Mutations in an antibody Fv against a nuclear transport factor 2 family protein

The target was a nuclear transport factor 2 family protein from the Terrabacteria group.

Target sequence: MSLLADHVRRFNEGVRTGDFSTMAAAFTEDAEMHFEGVPAGPFLGRDAIEAAYREQPPDDEVEIIGSEERDGVVIARYAWRRDNGRKAGEMRLYPRNRHIRKLVVTFE

Starting Fv, numbered sequentially along each chain: VH: EVQLVESGGGLVQPGGSLRLSCAASGFTFSRYEMHWVRQAPGKGLEWVAYINPRSGSTSYADSVKGRFTISADTSKNTAYLQMNSLRAEDTAVYYCARDEIRFFFDSWLAYWGQGTLVTVSS VL: DIQMTQSPSSLSASVGDRVTITCRASQSNVRFVAWYQQKPGKAPKLLIYSSSRLQSGVPSRFSGSRSGTDFTLTISSLQPEDFATYYCQQNSYPPYTFGQGTKVEIK

In silico complex, binder last:
Amino acid sequence: MSLLADHVRRFNEGVRTGDFSTMAAAFTEDAEMHFEGVPAGPFLGRDAIEAAYREQPPDDEVEIIGSEERDGVVIARYAWRRDNGRKAGEMRLYPRNRHIRKLVVTFE
Amino acid sequence: EVQLVESGGGLVQPGGSLRLSCAASGFTFSRYEMHWVRQAPGKGLEWVAYINPRSGSTSYADSVKGRFTISADTSKNTAYLQMNSLRAEDTAVYYCARDEIRFFFDSWLAYWGQGTLVTVSS
Amino acid sequence: DIQMTQSPSSLSASVGDRVTITCRASQSNVRFVAWYQQKPGKAPKLLIYSSSRLQSGVPSRFSGSRSGTDFTLTISSLQPEDFATYYCQQNSYPPYTFGQGTKVEIK
């Protein structure tokens, strides 16, 4: 039962259903989502995060190909399922209790 | 199998109107953005418009804004391009395409229709 | 608007040659491009997505790379069936602009 595994499961459910509300609900109300090195975000607040995914929903699922925890931050390497395990980048997940306060996504 | 089939092209006079259709099959239509891309004879590709069929969100190239309207009917799995006030420079093969998206800023047009020719001439 | 400046506009090469086509983004915030091949009378075909990822079914002689605002498509050993026009496109920031195309002719 990890916050990372739950986030990935909820993200992948959103991809399958087109509904990202369950994923967004796992973020704190004041959560931040950052995408490094691209002209997107940061998305500030749970509602902004959900709106971003609703407007342009991803069309593939992700897998975690490795993870570690350092100083309370979960660092995960992810891959898109249709990319045959090829590393796409990293996620850095900052928990607050059983919710996500901040998520930083990077790209290869 | 994903298929996109354009229809509705033809000869039209300047100032006229035409509606193109893009019939889609083999995927959950409402989950993907649909695009129109055109190519004038002997010229390169020009992006025209997109629509998110679920939210109704749209965007247009400046060259067609105010004259063209993209729409979608999810009950018919069909996207449309209503073209009004047509000009000679709108003469092109019009393709519909479905994108694939990883995150909002990383997308590409993975599936294309065969195109339909629009000729605007007197 | 983001301009994608593609070069060269055309080239002639022999079977087996290495061919490189360059697309320059007008803004440094473009991270990802797609590359398409188009043969006469046909719809474009996706070759490369996410700047460097090879689409399924595309021969491995095709590759893509990025250096800053410069994006390249490379054909490592040109084949007769590679006679076509090639386009780059950015899809991160509307309008989703294409390069003007590169026509590759086989000697």

All structures and changes in binding described here were predicted by computation, and none was measured.

The first candidate was VH I101P/F105K, both in CDR-H3. VH Ile101 had hydrogen-bonded through its backbone to target Asp59, and VH Phe105 had packed against target Phe35, Val38, Ala40 and Phe107. In this binder, the pair was predicted to reduce binding sharply, and the starting design remained the running best. The model could not place the variant reliably. Proline cannot donate a backbone hydrogen bond and lysine suits a nonpolar patch poorly, so either may have been responsible.

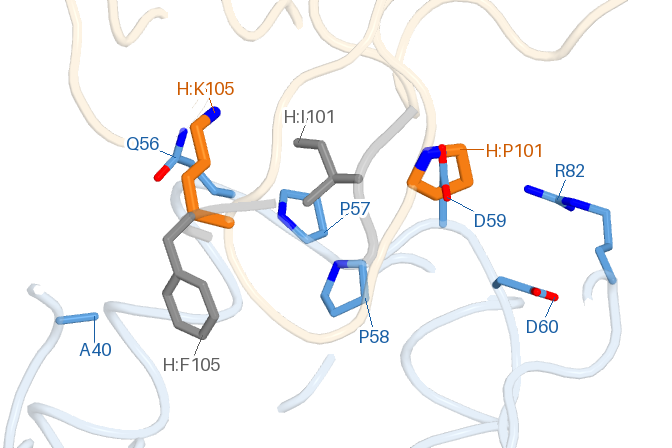
VH I101P/F105K overlaid on the earlier pose near target Ala40 and Asp59, with old side chains gray, new ones orange and target residues blue. Throughout, dashed lines are the polar contacts of just the one model drawn; the discussion ignores those that don't recur across predictions.

The next candidate, VH Y32T/N52Y, altered CDR-H1 and CDR-H2. VH Tyr32 had rested on target Asp59, and VH Asn52 had hydrogen-bonded to the backbone of target Glu55. The variant was predicted to lose much of its affinity and was discarded. No dependable pose emerged. Threonine may have been too short to reach Asp59, or tyrosine too bulky for the asparagine's site.

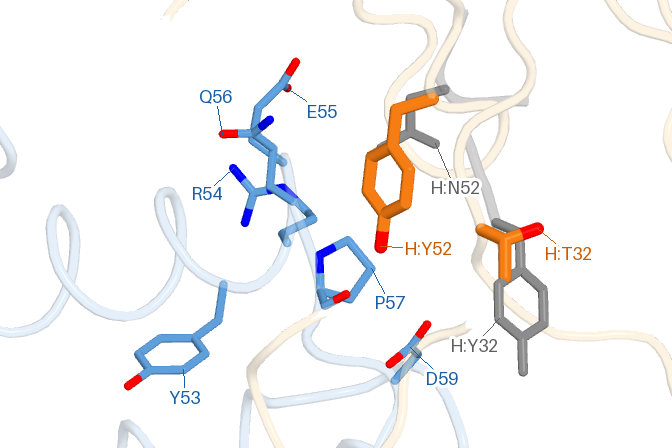
VH Y32T/N52Y superimposed on the earlier pose, beside target Glu55 and Asp59.

VH I101K/VL S92L changed the isoleucine whose backbone bonded to target Asp59, along with a CDR-L3 serine that had no stable contact. The model expected binding to rise, and this became the running best. VH Lys101 preserved the backbone bonds and lay against target Gln56 and Pro57, while VL Leu92 met target Pro39. Both added packing, and the lysine's charge may also have suited this acidic loop.

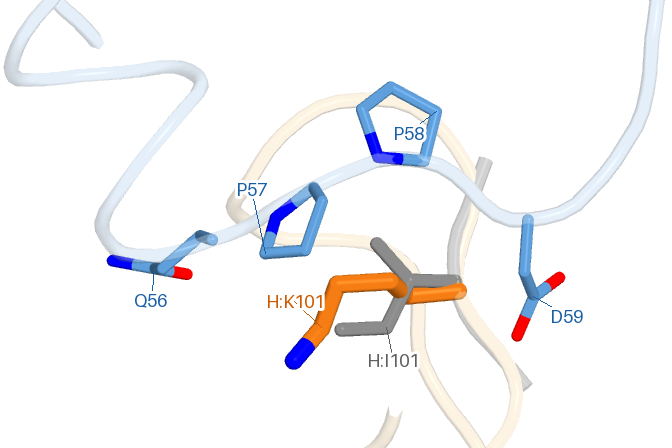
VH I101K with target Gln56, Pro57, Pro58 and Asp59.

VH R31L/VL S52D followed. In the running best, VH Arg31 of CDR-H1 had bonded to the backbone of target Val15 and leaned on Arg16, whereas VL Ser52 of CDR-L2 had no steady partner. These mutations boosted predicted binding, and both were carried forward. VH Leu31 packed against target Thr17, and VL Asp52 formed a salt bridge with target Arg86. The new charge pair was a plausible source of the gain, although the leucine's share could not be separated.

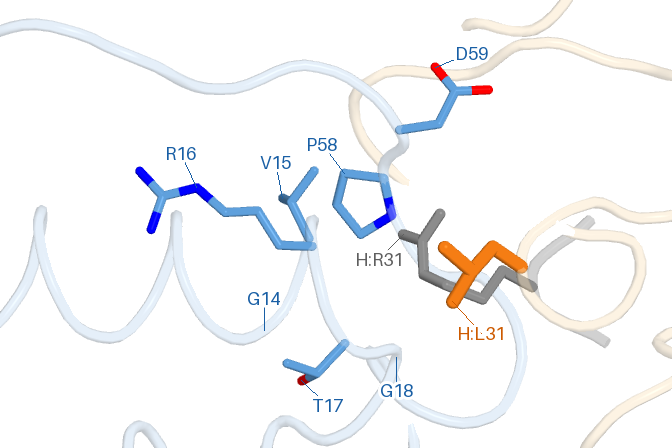
VH R31L beside target Val15, Arg16 and Thr17.

VH E100D/F104I shortened two CDR-H3 side chains. VH Glu100 had formed a salt bridge with target Arg82, and VH Phe104 had sat among target Phe35, Phe43, Ala52, Tyr53 and Gln56. The variant lost a great deal of modelled affinity and was not kept. VH Asp100 still reached Arg82 but pressed against the like-charged target Asp59, and VH Ile104 retained only Phe43 and Gln56. Repulsion and looser packing in this pose could both have contributed.

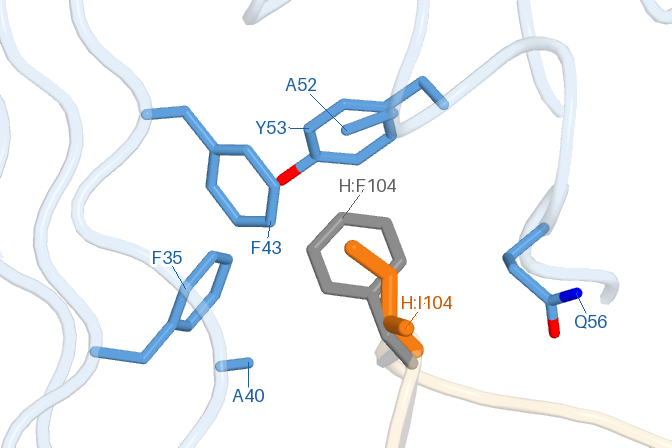
VH F104I among target Phe35, Phe43, Ala52, Tyr53 and Gln56.

VH L31R/E100D replaced the leucine on target Thr17 and the glutamate paired with target Arg82. The model expected binding to fall, leaving the running best unchanged. VH Arg31 touched Thr17 and bonded to the backbone of target Arg16, but VH Asp100 lost the salt bridge and lay against target Asp59. That uncompensated meeting of acids seemed the likelier cause.

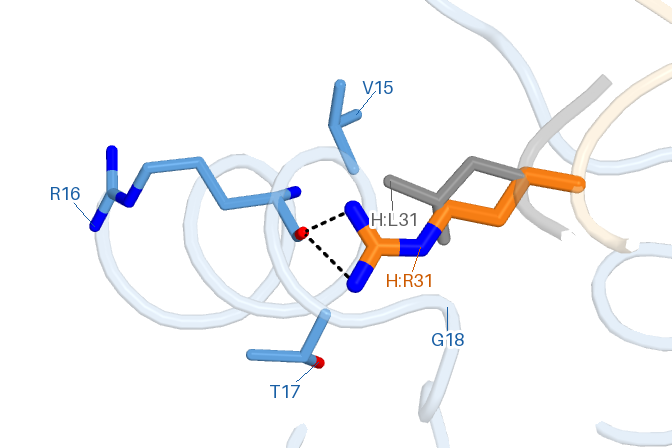
VH L31R next to target Arg16 and Thr17.

VH E100D/VL D52N changed the acids that had paired with target Arg82 and Arg86, respectively. The combination was predicted to reduce binding and was set aside. VH Asp100 again sat against target Asp59, and the neutral VL Asn52 found no lasting partner. Losing both salt bridges probably outweighed a new one between VH Arg102 and Asp59.

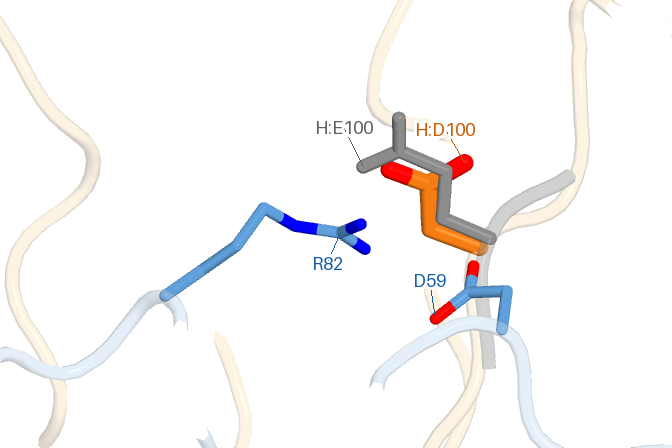
VH E100D with target Asp59 and Arg82.

VH E100D/S107D exchanged the same partner of target Arg82 and a CDR-H3 serine without a stable target contact. This variant lost predicted affinity and was dropped. VH Asp107 made no steady contact either, while VH Asp100 once more gave up Arg82 and lay against target Asp59. The recurring pattern implicated Asp100, although the additional negative charge may also have mattered.

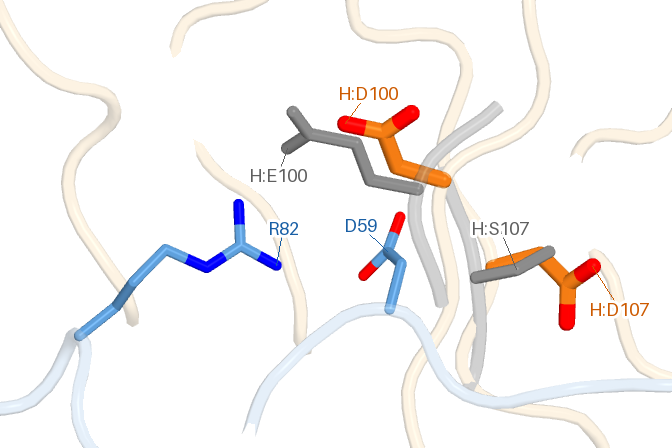
VH E100D/S107D with target Asp59 and Arg82.

In VH L31R/E33N/F104I, the leucine had touched target Thr17, the CDR-H1 glutamate had only grazed target Glu55, Gln56 and Pro57, and the phenylalanine had occupied the site around target Phe35, Phe43 and Tyr53. The model expected binding to rise, and the candidate became the running best. VH Arg31 bonded to the backbone of target Arg16 and packed on Thr17 and Gly18. VH Asn33 hydrogen-bonded to Gln56, and this time VH Ile104 kept all the phenylalanine's partners. Replacing an acid near Glu55 with a hydrogen-bonding amide offered a reasonable, though untested, explanation. Since L31R and F104I had each fared poorly alongside E100D, suspicion of that mutation grew.

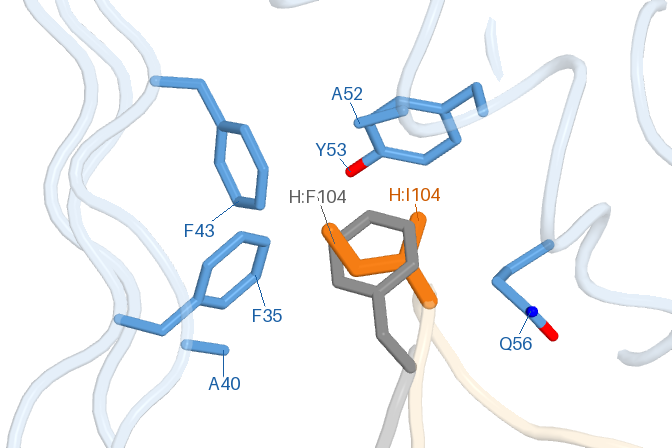
VH F104I with target Phe35, Phe43, Ala52, Tyr53 and Gln56.

VH S57K/F103R came next. VH Ser57 of CDR-H2 had hydrogen-bonded to target Glu55, and VH Phe103 of CDR-H3 had nestled among target Phe11, Phe35, Tyr78, Trp80, Met91, Val105 and Phe107. The pair was predicted to reduce binding severely and was rejected. The pose shifted, VH Lys57 merely brushed target Arg54, and VH Arg103 kept only Trp80 and Phe107. Such a hydrophobic pocket probably accommodated a charge poorly, though the serine's bond was lost as well.

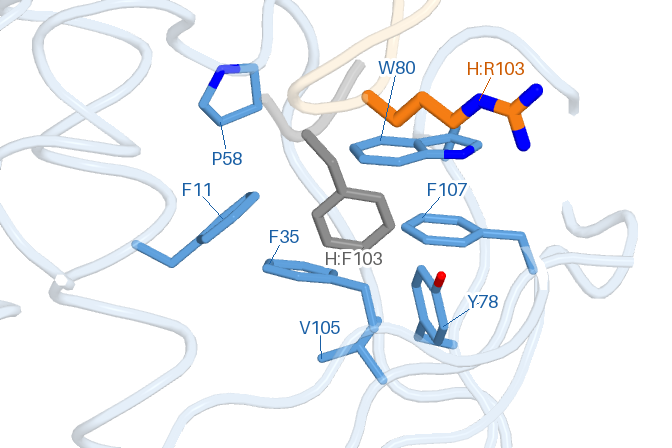
VH F103R with target Phe11, Phe35, Tyr78, Trp80, Val105 and Phe107.

VH D99S/R102G/VL D52N removed three charges. VH Asp99 had lain near the like-charged target Asp59, VH Arg102 had bridged to target Asp60 and Asp83 while packing on Trp80, and VL Asp52 had paired with target Arg86. The variant was predicted to lose affinity heavily and was not retained. Its position on the target was uncertain. Any relief of repulsion was presumably small beside the removal of the salt-bridging side chains.

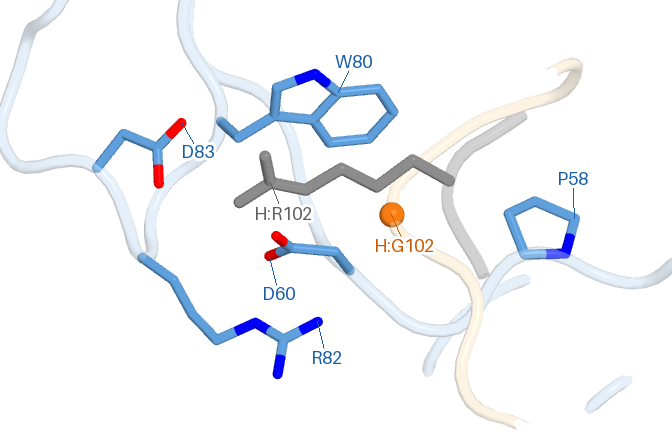
VH R102G laid over the earlier pose, near target Asp60, Trp80 and Asp83.

VH E100D/R102G/S107D altered the glutamate between target Asp59 and Arg82, the arginine bridging target Asp60 and Asp83, and the serine without a steady contact. The model expected binding to fall steeply, and the running best stood. No trustworthy pose was obtained. A more negative CDR-H3 would plausibly be a poor match for the target's acidic loop.

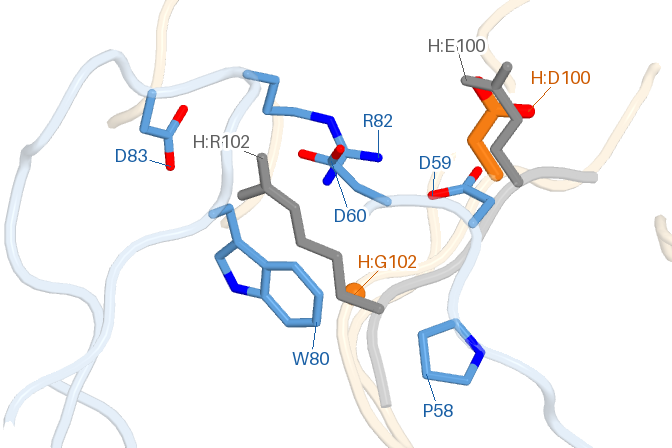
VH E100D/R102G with target Asp59, Asp60, Trp80, Arg82 and Asp83.

VH E100D/R102G/VL R31V combined those glutamate and arginine mutations with one in CDR-L1, where VL Arg31 had packed on target Val38 and bonded to the backbone of target Phe107 and Glu108. Together they greatly reduced predicted binding and were discarded. VH Gly102 scarcely reached target Pro58 and Trp80, VL Val31 only skimmed target Gly37 and Val38, and VH Asp100 lacked the bridge to target Arg82. VH Phe105 also lost target Phe35 and Val38, suggesting that the disturbance spread along the loop.

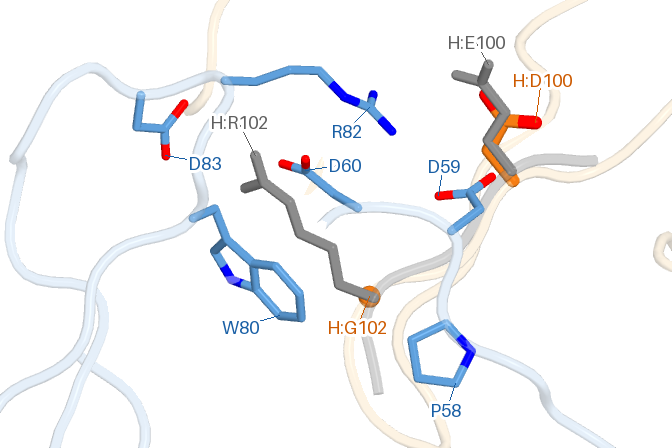
VH E100D/R102G beside target Pro58, Asp59, Trp80 and Arg82.

VH E100A/VL R53N changed residues with mixed surroundings. VH Glu100 had paired with target Arg82 while close to Asp59, and VL Arg53 of CDR-L2 had paired with target Asp83 while close to Arg86. The variant roughly kept its predicted affinity and did not displace the running best. VH Ala100 hardly touched Asp59, VL Asn53 hydrogen-bonded to both Asp83 and Arg86, and VH Arg98 gained a salt bridge to Asp59. Lost attractions may have been balanced by lost repulsions and new bonds. The bridge to Arg82 thus appeared dispensable, and the difficulty with aspartate more likely lay in its charge beside Asp59.

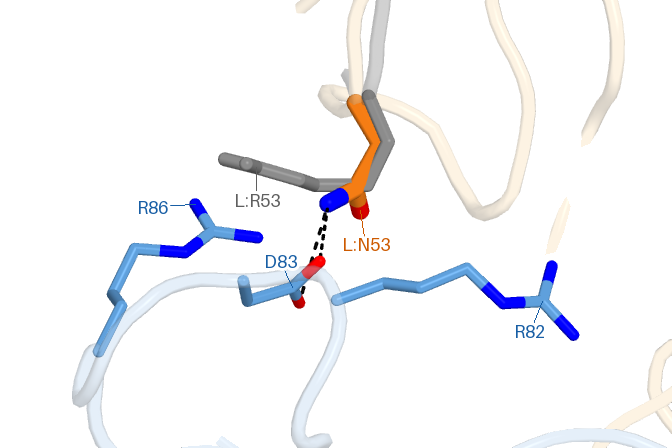
VL R53N with target Arg82, Asp83 and Arg86.

VH R102G/VL D52N replaced the arginine that had engaged target Asp60, Trp80 and Asp83 and the aspartate paired with target Arg86. The model expected a large fall in binding, and neither mutation was adopted. Both new residues made only glancing contact, and fresh packing of VH Trp108 and VL Tyr49 on target Arg82 apparently did not compensate. D52N had accompanied a milder loss earlier, which pointed to the missing arginine, or to glycine's flexibility, as the larger cost.

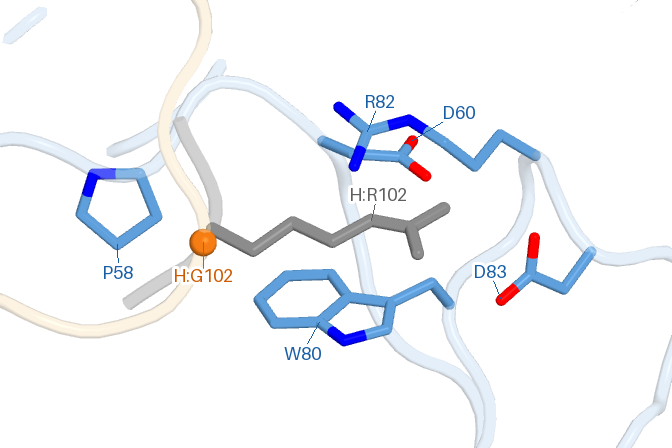
VH R102G near target Pro58, Asp60, Trp80 and Asp83.

VH D99S/E100D/R102G altered the two acids near target Asp59, the second of which had paired with Arg82, and the arginine bound to target Asp60 and Asp83. In this binder, the set was predicted to reduce binding markedly and was rejected. The model settled on no reliable arrangement. R102G was never tried alone, but every candidate carrying it fared very poorly, consistent with the arginine anchoring CDR-H3.

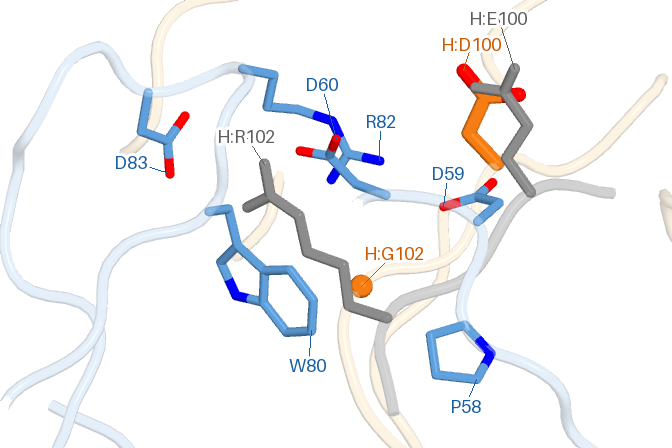
VH D99S/E100D/R102G, showing positions 100 and 102 with target Asp59, Asp60, Trp80, Arg82 and Asp83.

The best design overall carried VH E33N/I101K/F104I and VL S52D/S92L, with VH Arg31 restored. It was predicted to bind far better than the starting Fv, and its interface was modelled with confidence.

Final sequence: VH: EVQLVESGGGLVQPGGSLRLSCAASGFTFSRYNMHWVRQAPGKGLEWVAYINPRSGSTSYADSVKGRFTISADTSKNTAYLQMNSLRAEDTAVYYCARDEKRFIFDSWLAYWGQGTLVTVSS VL: DIQMTQSPSSLSASVGDRVTITCRASQSNVRFVAWYQQKPGKAPKLLIYSSDRLQSGVPSRFSGSRSGTDFTLTISSLQPEDFATYYCQQNLYPPYTFGQGTKVEIK

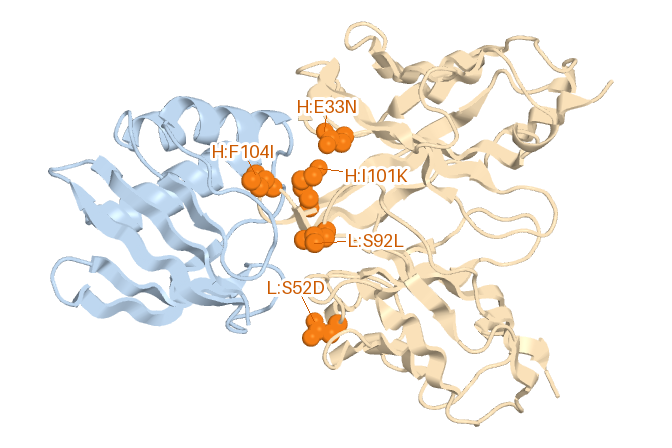
The final complex, with the target pale blue, the binder pale orange and side chains differing from the start as orange spheres.

Although no mutation was tested singly, the predictions favored a hydrophobic CDR-H3 tip: phenylalanine at VH 103 in the pocket lined by target Tyr78, Trp80 and Phe107, isoleucine or phenylalanine at VH 104 against target Phe43 and Tyr53, and phenylalanine at VH 105 on target Val38. Beside this core they favored arginine at VH 102 for target Asp60 and Asp83, and lysine at VH 101 with its backbone bonded to target Asp59. At the rim, the preferred design offered asparagine at VH 33 to target Gln56, aspartate at VL 52 to target Arg86 and leucine at VL 92 to target Pro39, and retained VH Tyr32, Asn52 and Ser57 and VL Arg31. VH 31, VH 100 and VL 53 allowed some variation. The predictions disfavored candidates with a charge at VH 103 or 105, proline at VH 101, glycine at VH 102, or aspartate at VH 100 beside target Asp59.